The starting design was a 120-residue nanobody that sat against strands, loops and helices of its target, a Roadblock/LC7 domain-containing protein from Nannocystis. All structures and binding effects here were computed rather than measured, and may be mistaken.

Target sequence: MTHERRQDRSENPWTAGDLYLRAVAQRTGLEHLTLATREGLYLSGTGDKELANRVAAVAPLYVEEPAALRAGLIEELTDGQPMQVWRVTVRNRPFYLIGFGALTDMSEEVQHAFDRIFARPAPRTSN

Starting nanobody: QVQLVESGGGVVQPGRSLRLSCAASGFTFSKNYMGWYRQAPGKQRELVASISSSGSYTNYADSVKGRFTISRDNSKNTMYLQMNSLKPEDTAVYYCLTNVPRGVSHRLYWGQGTQVTVSS

Folding the sequences together gives this model.
Amino acid sequence: MTHERRQDRSENPWTAGDLYLRAVAQRTGLEHLTLATREGLYLSGTGDKELANRVAAVAPLYVEEPAALRAGLIEELTDGQPMQVWRVTVRNRPFYLIGFGALTDMSEEVQHAFDRIFARPAPRTSN
Amino acid sequence: QVQLVESGGGVVQPGRSLRLSCAASGFTFSKNYMGWYRQAPGKQRELVASISSSGSYTNYADSVKGRFTISRDNSKNTMYLQMNSLKPEDTAVYYCLTNVPRGVSHRLYWGQGTQVTVSS
């Protein structure tokens, strides 16, 4: 099967996205950086996974219906650190990127990196 | 529109105290985290202290623990930093900071800074 070009996918974009988020967290000092769906499902990120799942689960309410969150929930989840949310797009679908543990400007470079990481492969041109 | 204005900086001798204030406007102060950062010449800005929207959670850099106290008065839209036992290494421009939701995404806003100089 040496030439099945085939099943050979160069790279899983979700693995590349996860590695990119870890690099972002390292250079910004964020303790947690979580990518989640609009429905509150954890997709990838850094930090403690059980905490990241809880952060992902509250993100839709925090963004869309913050009054539905009980008082103090965000402070308990983050140990009083500021929670920052950024909307990102993956293949034209909106997702939430949630970070805490440091304050940073999450620039357009993250969205541009995701656009590159999740770009569909260009069609191969046969000669 | 979002404005943060620091005051209370100055020149003091080591061992003395200063109290900084950060007056905020253009956003709902009581719903937002606030922080103090500082920047010494040639260095990056660093966190000094932070306080949650309710005031129930505070955090301090190790270098200032026990000497500095952050507080806020949500009725006055003002955050404070009480700086006791000042040392020459505390010399810096001190900035207040907040993160405010703008649509779905948060944005950072900084004040213009106030100079603190601790001269021996």
């Amino acid at each position: 099967m040496t030439h099945e070009r085939r099943q050979d996918r160069s790279e899983n974009p979700w693995t590349a996205g996860d590695l990119y988020l870890r690099a972002v967290a390292q250079r910004t000092g964020l303790e947690h950086l979580t990518l989640a769906t609009r429905e509150g499902l954890y997709l990838s990120g850094t930090g403690d996974k059980e905490l990241a799942n809880r952060v992902a689960a509250v993100a839709p309410l925090y963004v869309e219906e913050p009054a539905a969150l009980r008082a103090g929930l965000i402070e308990e989840l983050t140990d009083g650190q500021p929670m920052q949310v950024w909307r990102v797009t993956v293949r034209n679908r909106p997702f939430y990127l949630i970070g805490f543990g440091a304050l940073t400007d999450m620039s357009e470079e993250v969205q541009h990196a995701f656009d590159r990481i999740f770009a569909r492969p260009a069609p191969r041109t046969s000669n | 529109q979002v404005q943060l204005v620091e005051s209370g900086g100055g020149v003091v001798q080591p061992g003395r105290s200063l109290r900084l204030s950060c007056a905020a406007s253009g956003f709902t102060f009581s719903k937002n985290y606030m922080g103090w950062y500082r920047q010494a010449p040639g260095k990056q800005r660093e966190l000094v202290a932070s306080i949650s929207s309710s005031g129930s959670y505070t955090n301090y850099a190790d270098s200032v623990k026990g000497r500095f106290t952050i507080s806020r008065d949500n009725s006055k839209n003002t955050m404070y930093l009480q700086m006791n036992s000042l040392k020459p290494e505390d010399t810096a421009v001190y900035y207040c900071l907040t993160n405010v939701p703008r649509g779905v995404s948060h944005r950072l806003y900084w004040g213009q800074g106030t100079q603190v100089t601790v001269s021996s």

Numbering ran sequentially along each chain, without an antibody scheme. In the binder's CDR3 loop, V104, S105 and H106 lay along the target strand from Q84 to R87, while L97, N99 and L108 gathered around target L103. In CDR1, Y33 rested on target P82 and L103. In CDR2, S52, S53 and S54 hydrogen-bonded to target E75, and Y57 lay over target E75, D79 and G80.

Each step mutated the best design so far, called the template, and was compared with it.

## Step 1: S54->R/S105->W

Binder S54 had hydrogen-bonded to target E75, while binder S105 touched target W86 and bonded to the backbone of R87. With S54->R/S105->W, predicted affinity decreased sharply, and the template was kept. The variant could not be placed reliably on the target. Either large side chain may have crowded a site suited to serine, but their effects could not be separated.

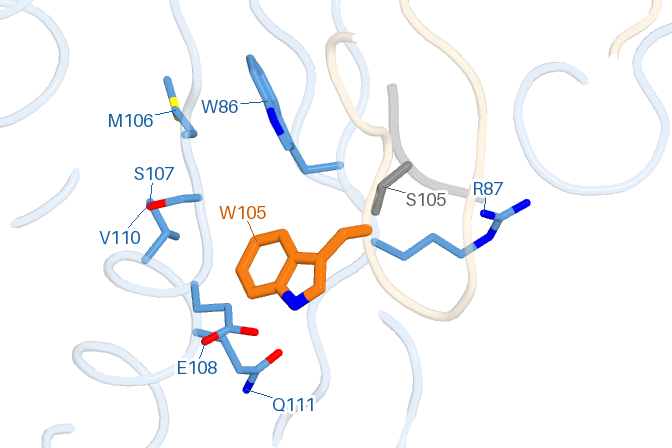
S105->W near target W86 and R87, with the old side chain gray, the new one orange and target residues blue. The close-ups each come from a single predicted structure, whose polar contacts are dashed; some don't hold up in repeat predictions, and the text doesn't count them.

## Step 2: V104->G

V104->G removed a binder side chain that had leaned on target V63, R87 and Y96. Predicted affinity increased, and the variant became the template. Glycine only grazed this surface, and binder H106 lost its hydrogen bond to target Y62. The contacts therefore did not explain the gain, though glycine's flexibility may have eased the loop's fit against the strand.

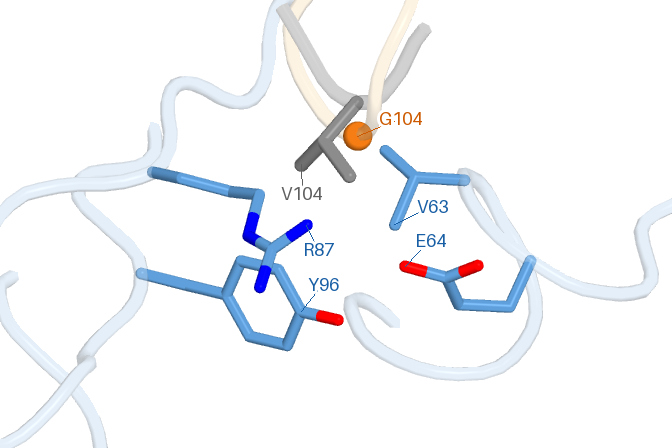
V104->G beside target V63, E64, R87 and Y96.

## Step 3: Y33->W

In CDR1, Y33->W enlarged the aromatic group resting on target P82 and L103. The mutation increased predicted affinity and was carried forward. Tryptophan kept the same partners, perhaps covering their nonpolar surfaces more fully. Farther away, binder G104 gained a backbone-to-backbone hydrogen bond with target R87, and binder H106 met target V63, suggesting that CDR3 also settled more closely.

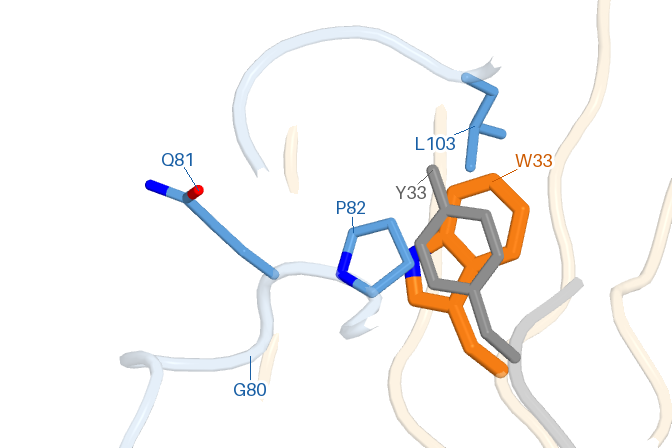
Y33->W with target G80, Q81, P82 and L103.

## Step 4: S53->K

Binder S53 had hydrogen-bonded to target E75 through both backbone and side chain. S53->K brought a large decrease in predicted affinity and was dropped. Despite its complementary charge, lysine hardly reached E75, and the CDR3 contacts gained in step 3 disappeared. A short, well-placed hydroxyl probably served this glutamate better than a charge on a long, flexible chain.

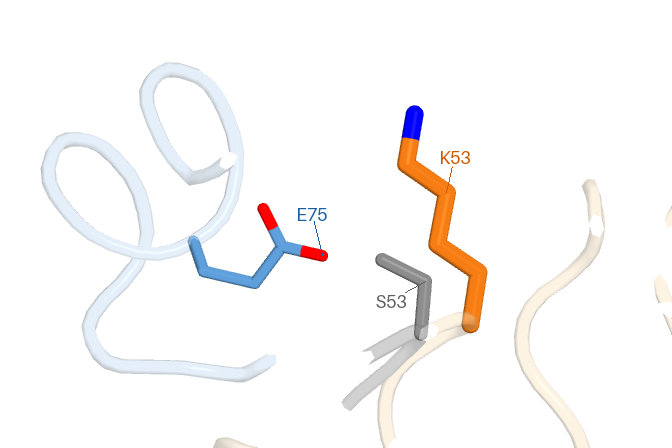
S53->K next to target E75.

## Step 5: G104->E

G104->E added an acidic side chain where the binder's backbone bonded to that of target R87. Predicted affinity decreased, so glycine stayed. Glutamate preserved the backbone bond, lay against R87 and formed salt bridges with target R38 and R87, but it also approached target E64. Repulsion there, along with lost backbone freedom, may have outweighed the attractions.

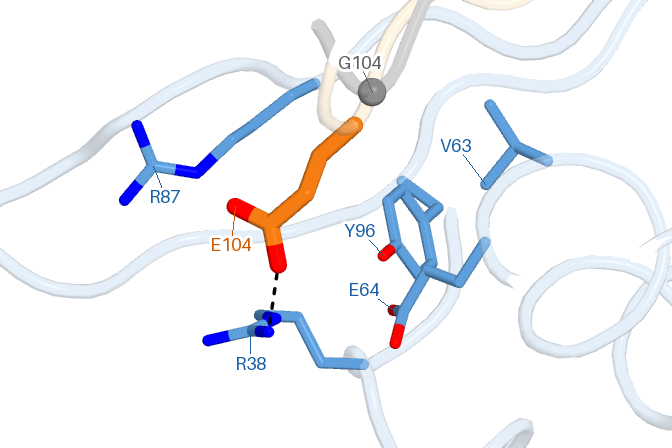
G104->E among target R38, E64 and R87.

## Step 6: S52->Y

Before S52->Y, the binder's serine touched and hydrogen-bonded to target E75. Predicted affinity was essentially unchanged, and the template kept serine. Tyrosine spread over target I74, E75, G80, Q81 and P82, exchanging the E75 bond for bonds to the backbone of Q81 and M83. The broader contact apparently only compensated for what was given up.

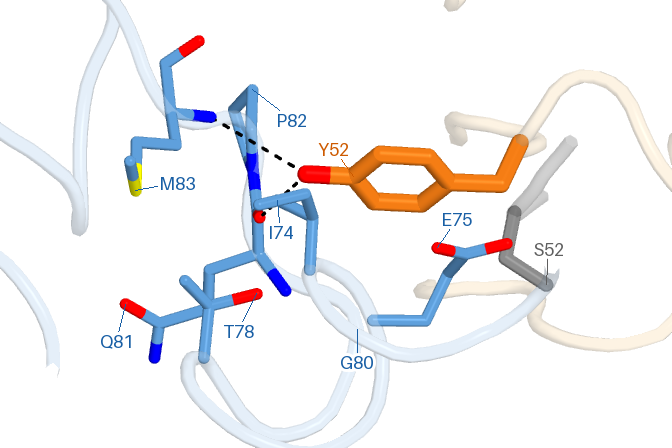
S52->Y with target I74, E75 and G80 to M83.

## Step 7: S105->G

S105->G deleted the binder side chain that touched target W86 and bonded to the R87 backbone. The result was a steep decrease in predicted affinity, and the mutation was discarded. Glycine merely brushed target V85 to R87, and binder H106 lost contact with target V63. Poorer packing and a looser loop were both plausible causes.

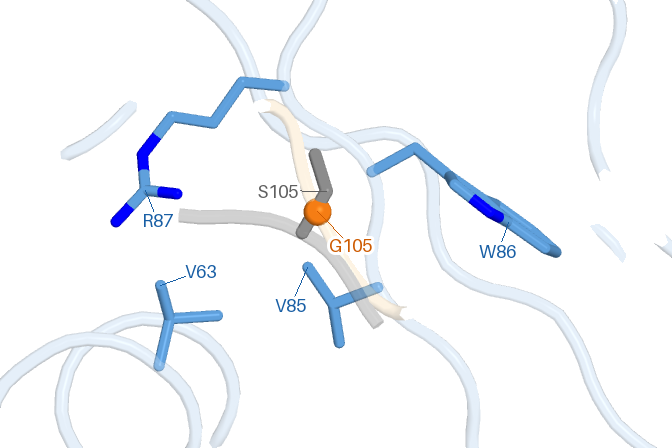
S105->G along target V85, W86 and R87.

## Step 8: L108->H

Binder L108 had nestled against target L103 and T104. After L108->H, predicted affinity decreased greatly, so leucine remained. No dependable binding geometry emerged from which to read new contacts. A rigid, polar histidine ring was probably a poor substitute for leucine beside the target's hydrophobic L103.

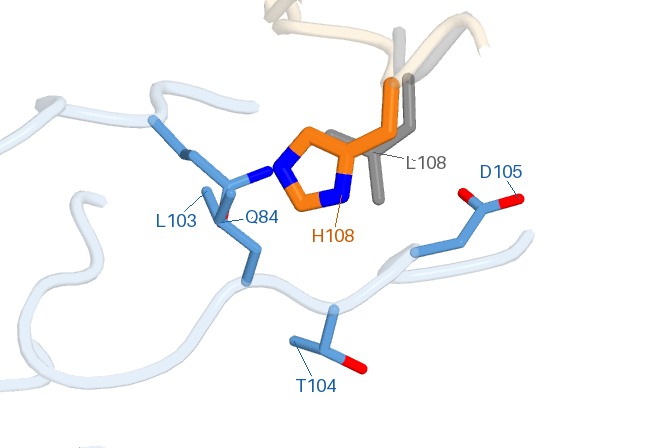
L108->H laid onto the earlier design's pose, near target L103, T104 and D105.

## Step 9: S105->Y

S105->Y put an aromatic ring where the binder's serine met target W86 and the backbone of R87. Predicted affinity decreased heavily, leaving the template as it was. The variant had no trustworthy modelled position on the target. Tyrosine carried its hydroxyl much farther from the backbone than serine did, and its ring probably lacked room beside the strand.

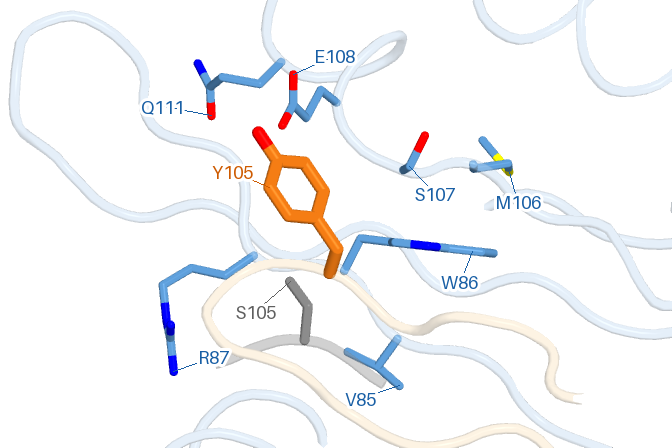
S105->Y near target V85, W86 and R87.

## Step 10: Y57->N

The ring of binder Y57 had covered target E75, D79 and G80. Y57->N decreased predicted affinity and was not retained. Asparagine reached only G80, and binder Y37 lost a contact with target L103. The smaller amide likely could not replace the broad, flat surface that tyrosine had laid across this region.

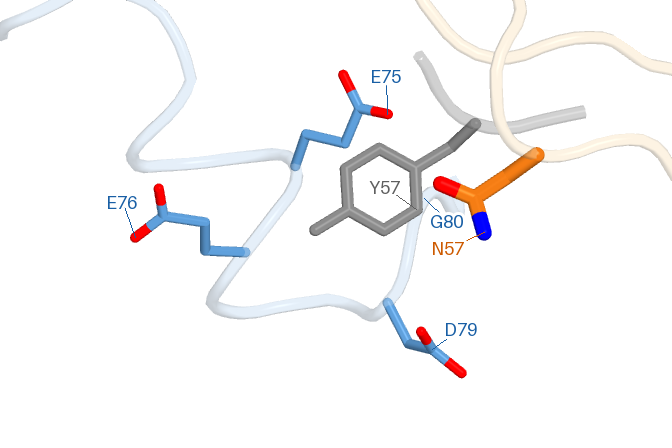
Y57->N facing target E75, E76, D79 and G80.

## Step 11: G104->D

G104->D replaced the binder glycine, bonded through its backbone to target R87, with an acid shorter than glutamate. The decrease in predicted affinity was large, and the template stood. Aspartate touched R87 and formed a salt bridge with it, but the backbone bond vanished, as did the contact of binder H106 with target V63. Charge pairing seemingly could not make up for a less well seated loop.

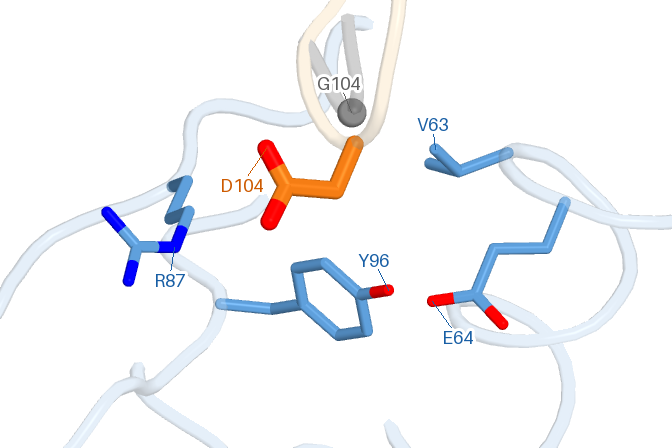
G104->D near target V63, E64 and R87.

## Step 12: H106->Y

Binder H106 had fitted against target Y62, V63, Q84 and V85, bonding to the V85 backbone through both its own backbone and its ring. With H106->Y, predicted affinity decreased steeply, and histidine was kept. The modelled complex was too uncertain to interpret. Tyrosine may have been too long for the site, and it lacked histidine's hydrogen-bonding ring nitrogens.

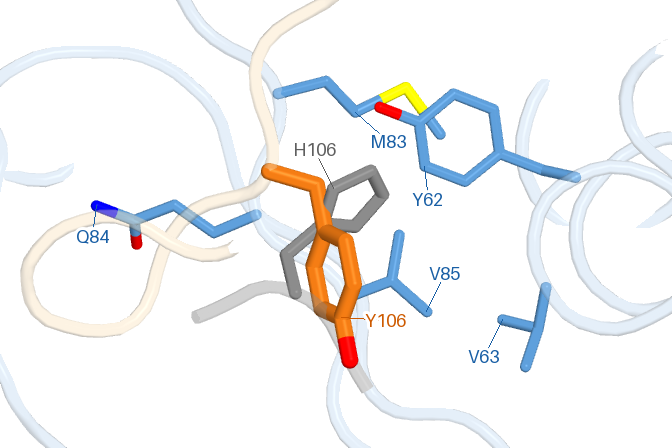
H106->Y among target Y62, V63, Q84 and V85.

## Step 13: G103->E/G104->N

G103->E/G104->N changed neighbouring binder glycines whose backbones both hydrogen-bonded to target R87. Together the mutations greatly decreased predicted affinity, and neither was adopted. No reliable arrangement of the complex was found. A cost for losing G104 would have matched the other variants there, but neither mutation was tested alone.

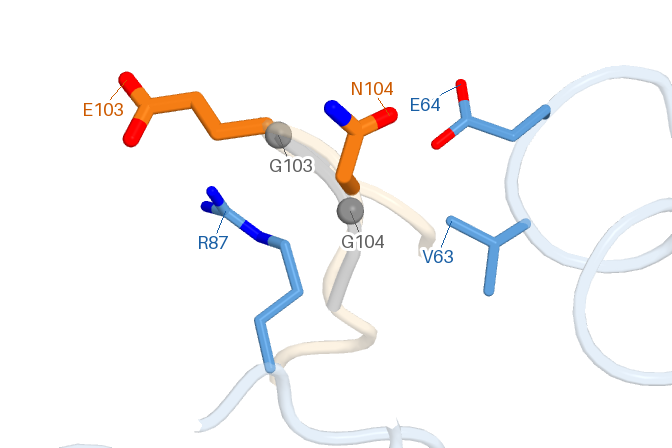
G103->E/G104->N with target V63, E64 and R87.

## Step 14: G104->L

G104->L introduced a hydrophobic side chain at the binder's backbone link to target R87. Predicted affinity decreased sharply, and glycine remained. Leucine pressed against target E64 and R87 but lost the backbone bond, while binder Y37 and H106 parted from target L103 and V63, respectively. Since both acidic and nonpolar residues had fared worse than glycine, this position probably depended on small size or backbone flexibility.

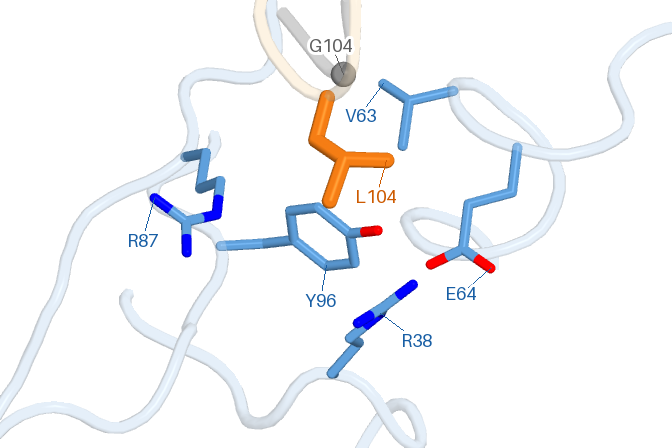
G104->L beside target V63, E64, R87 and Y96.

## Step 15: S105->W/L108->T

Binder S105 had engaged target W86 and R87, and binder L108 had touched target L103 and T104. A large decrease in predicted affinity followed S105->W/L108->T, and the pair was set aside. The binder's placement became uncertain. Crowding by tryptophan and reduced hydrophobic contact from threonine were both possible, with neither singled out.

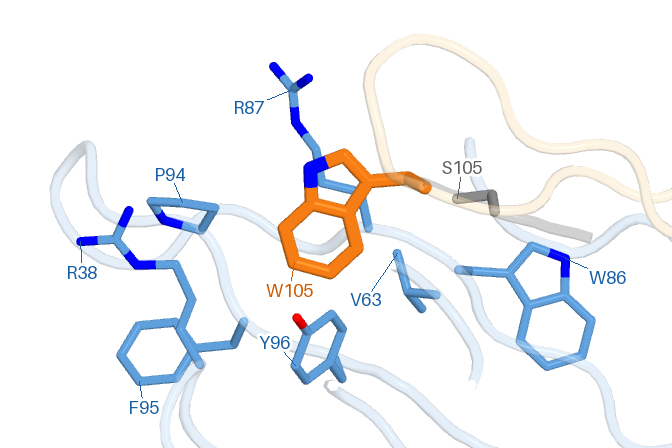
S105->W near target V63, W86, R87 and Y96.

## Step 16: S105->A

S105->A removed only the hydroxyl from the binder serine that touched target W86 and bonded to the R87 backbone. Predicted affinity held about steady, and serine stayed in the template. Alanine lost the hydrogen bond but still rested on W86. Set beside the glycine and tyrosine results, this suggested that a small side chain mattered more than the bond itself.

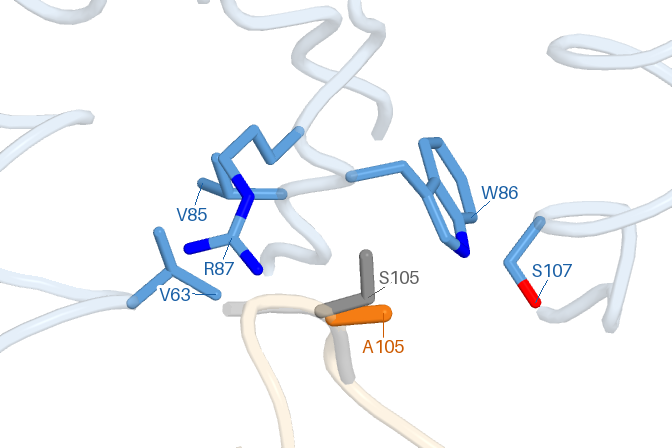
S105->A alongside target V85, W86 and R87.

## Step 17: W33->Y/V100->I

Binder W33 had covered target P82 and L103, whereas binder V100 had no lasting target contact. Predicted affinity decreased with W33->Y/V100->I, so the template was retained. Tyrosine kept the same partners and isoleucine found no steady one, but the CDR3 contacts gained in step 3 were lost. That earlier step pointed to losing tryptophan as the likely cause, although isoleucine's own effect remained unknown.

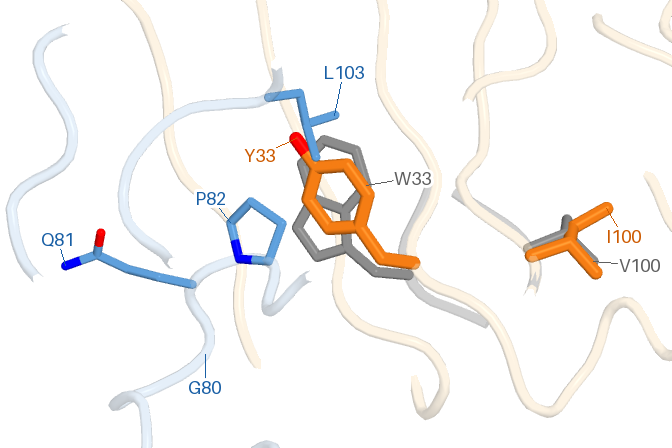
W33->Y/V100->I with target G80, Q81, P82 and L103.

## Step 18: P101->L/G103->D

In CDR3, P101 had touched target V63, and the backbone of G103 had bonded to target R87. P101->L/G103->D increased predicted affinity, and both mutations entered the template. The new residues preserved those contacts. Binder H106 regained its hydrogen bond to target Y62 but left V63, binder N99 lost a bond to the backbone of target M83, and binder Y37 parted from target L103.

These exchanges gave no clear explanation. Leucine may have suited V63, or aspartate the positive charge of R87, but neither could be credited alone.

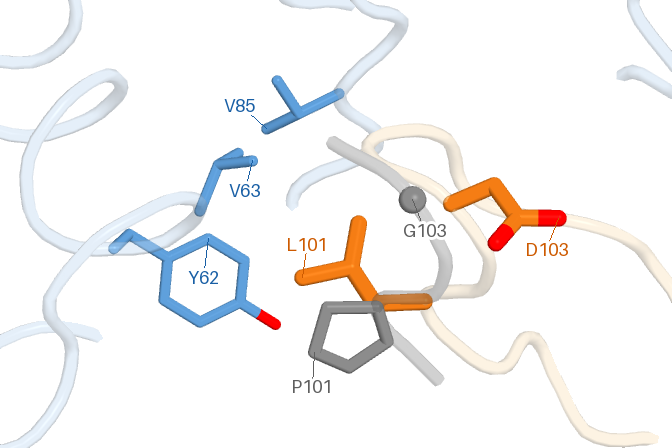
P101->L/G103->D near target Y62, V63 and V85.

## The resulting design and its interface

The best design carried Y33->W/P101->L/G103->D/V104->G. Its predicted affinity was far higher than that of the start, and its interface was modelled with confidence.

Final nanobody: QVQLVESGGGVVQPGRSLRLSCAASGFTFSKNWMGWYRQAPGKQRELVASISSSGSYTNYADSVKGRFTISRDNSKNTMYLQMNSLKPEDTAVYYCLTNVLRDGSHRLYWGQGTQVTVSS

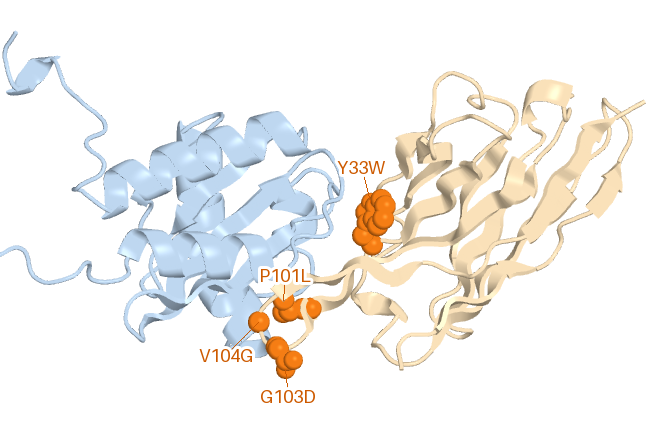
The whole final complex, with the target pale blue, the binder pale orange and side chains that differ from the start as orange spheres.

The predictions favored a CDR3 lying close along the target strand from Q84 to R87, held by backbone hydrogen bonds. In the binder, that meant glycine at 104, a small serine or alanine at 105 against target W86, and histidine at 106 against target Y62 and V85. Binder L101 and D103 were favored as a pair.

Around target L103, they favored hydrophobic cover from binder W33 and L108. Near target E75, they favored the binder's short hydrogen-bonding S53 and broad aromatic Y57. Binder S54 also bonded to E75 but was never changed alone, and position 52 accepted serine or tyrosine.

The binder changes predicted to weaken binding were any tested side chain at 104, glycine or an aromatic ring at 105, tyrosine at 106, histidine at 108, lysine at 53 and asparagine at 57. Even new salt bridges did not offset the predicted cost of replacing the glycine at 104.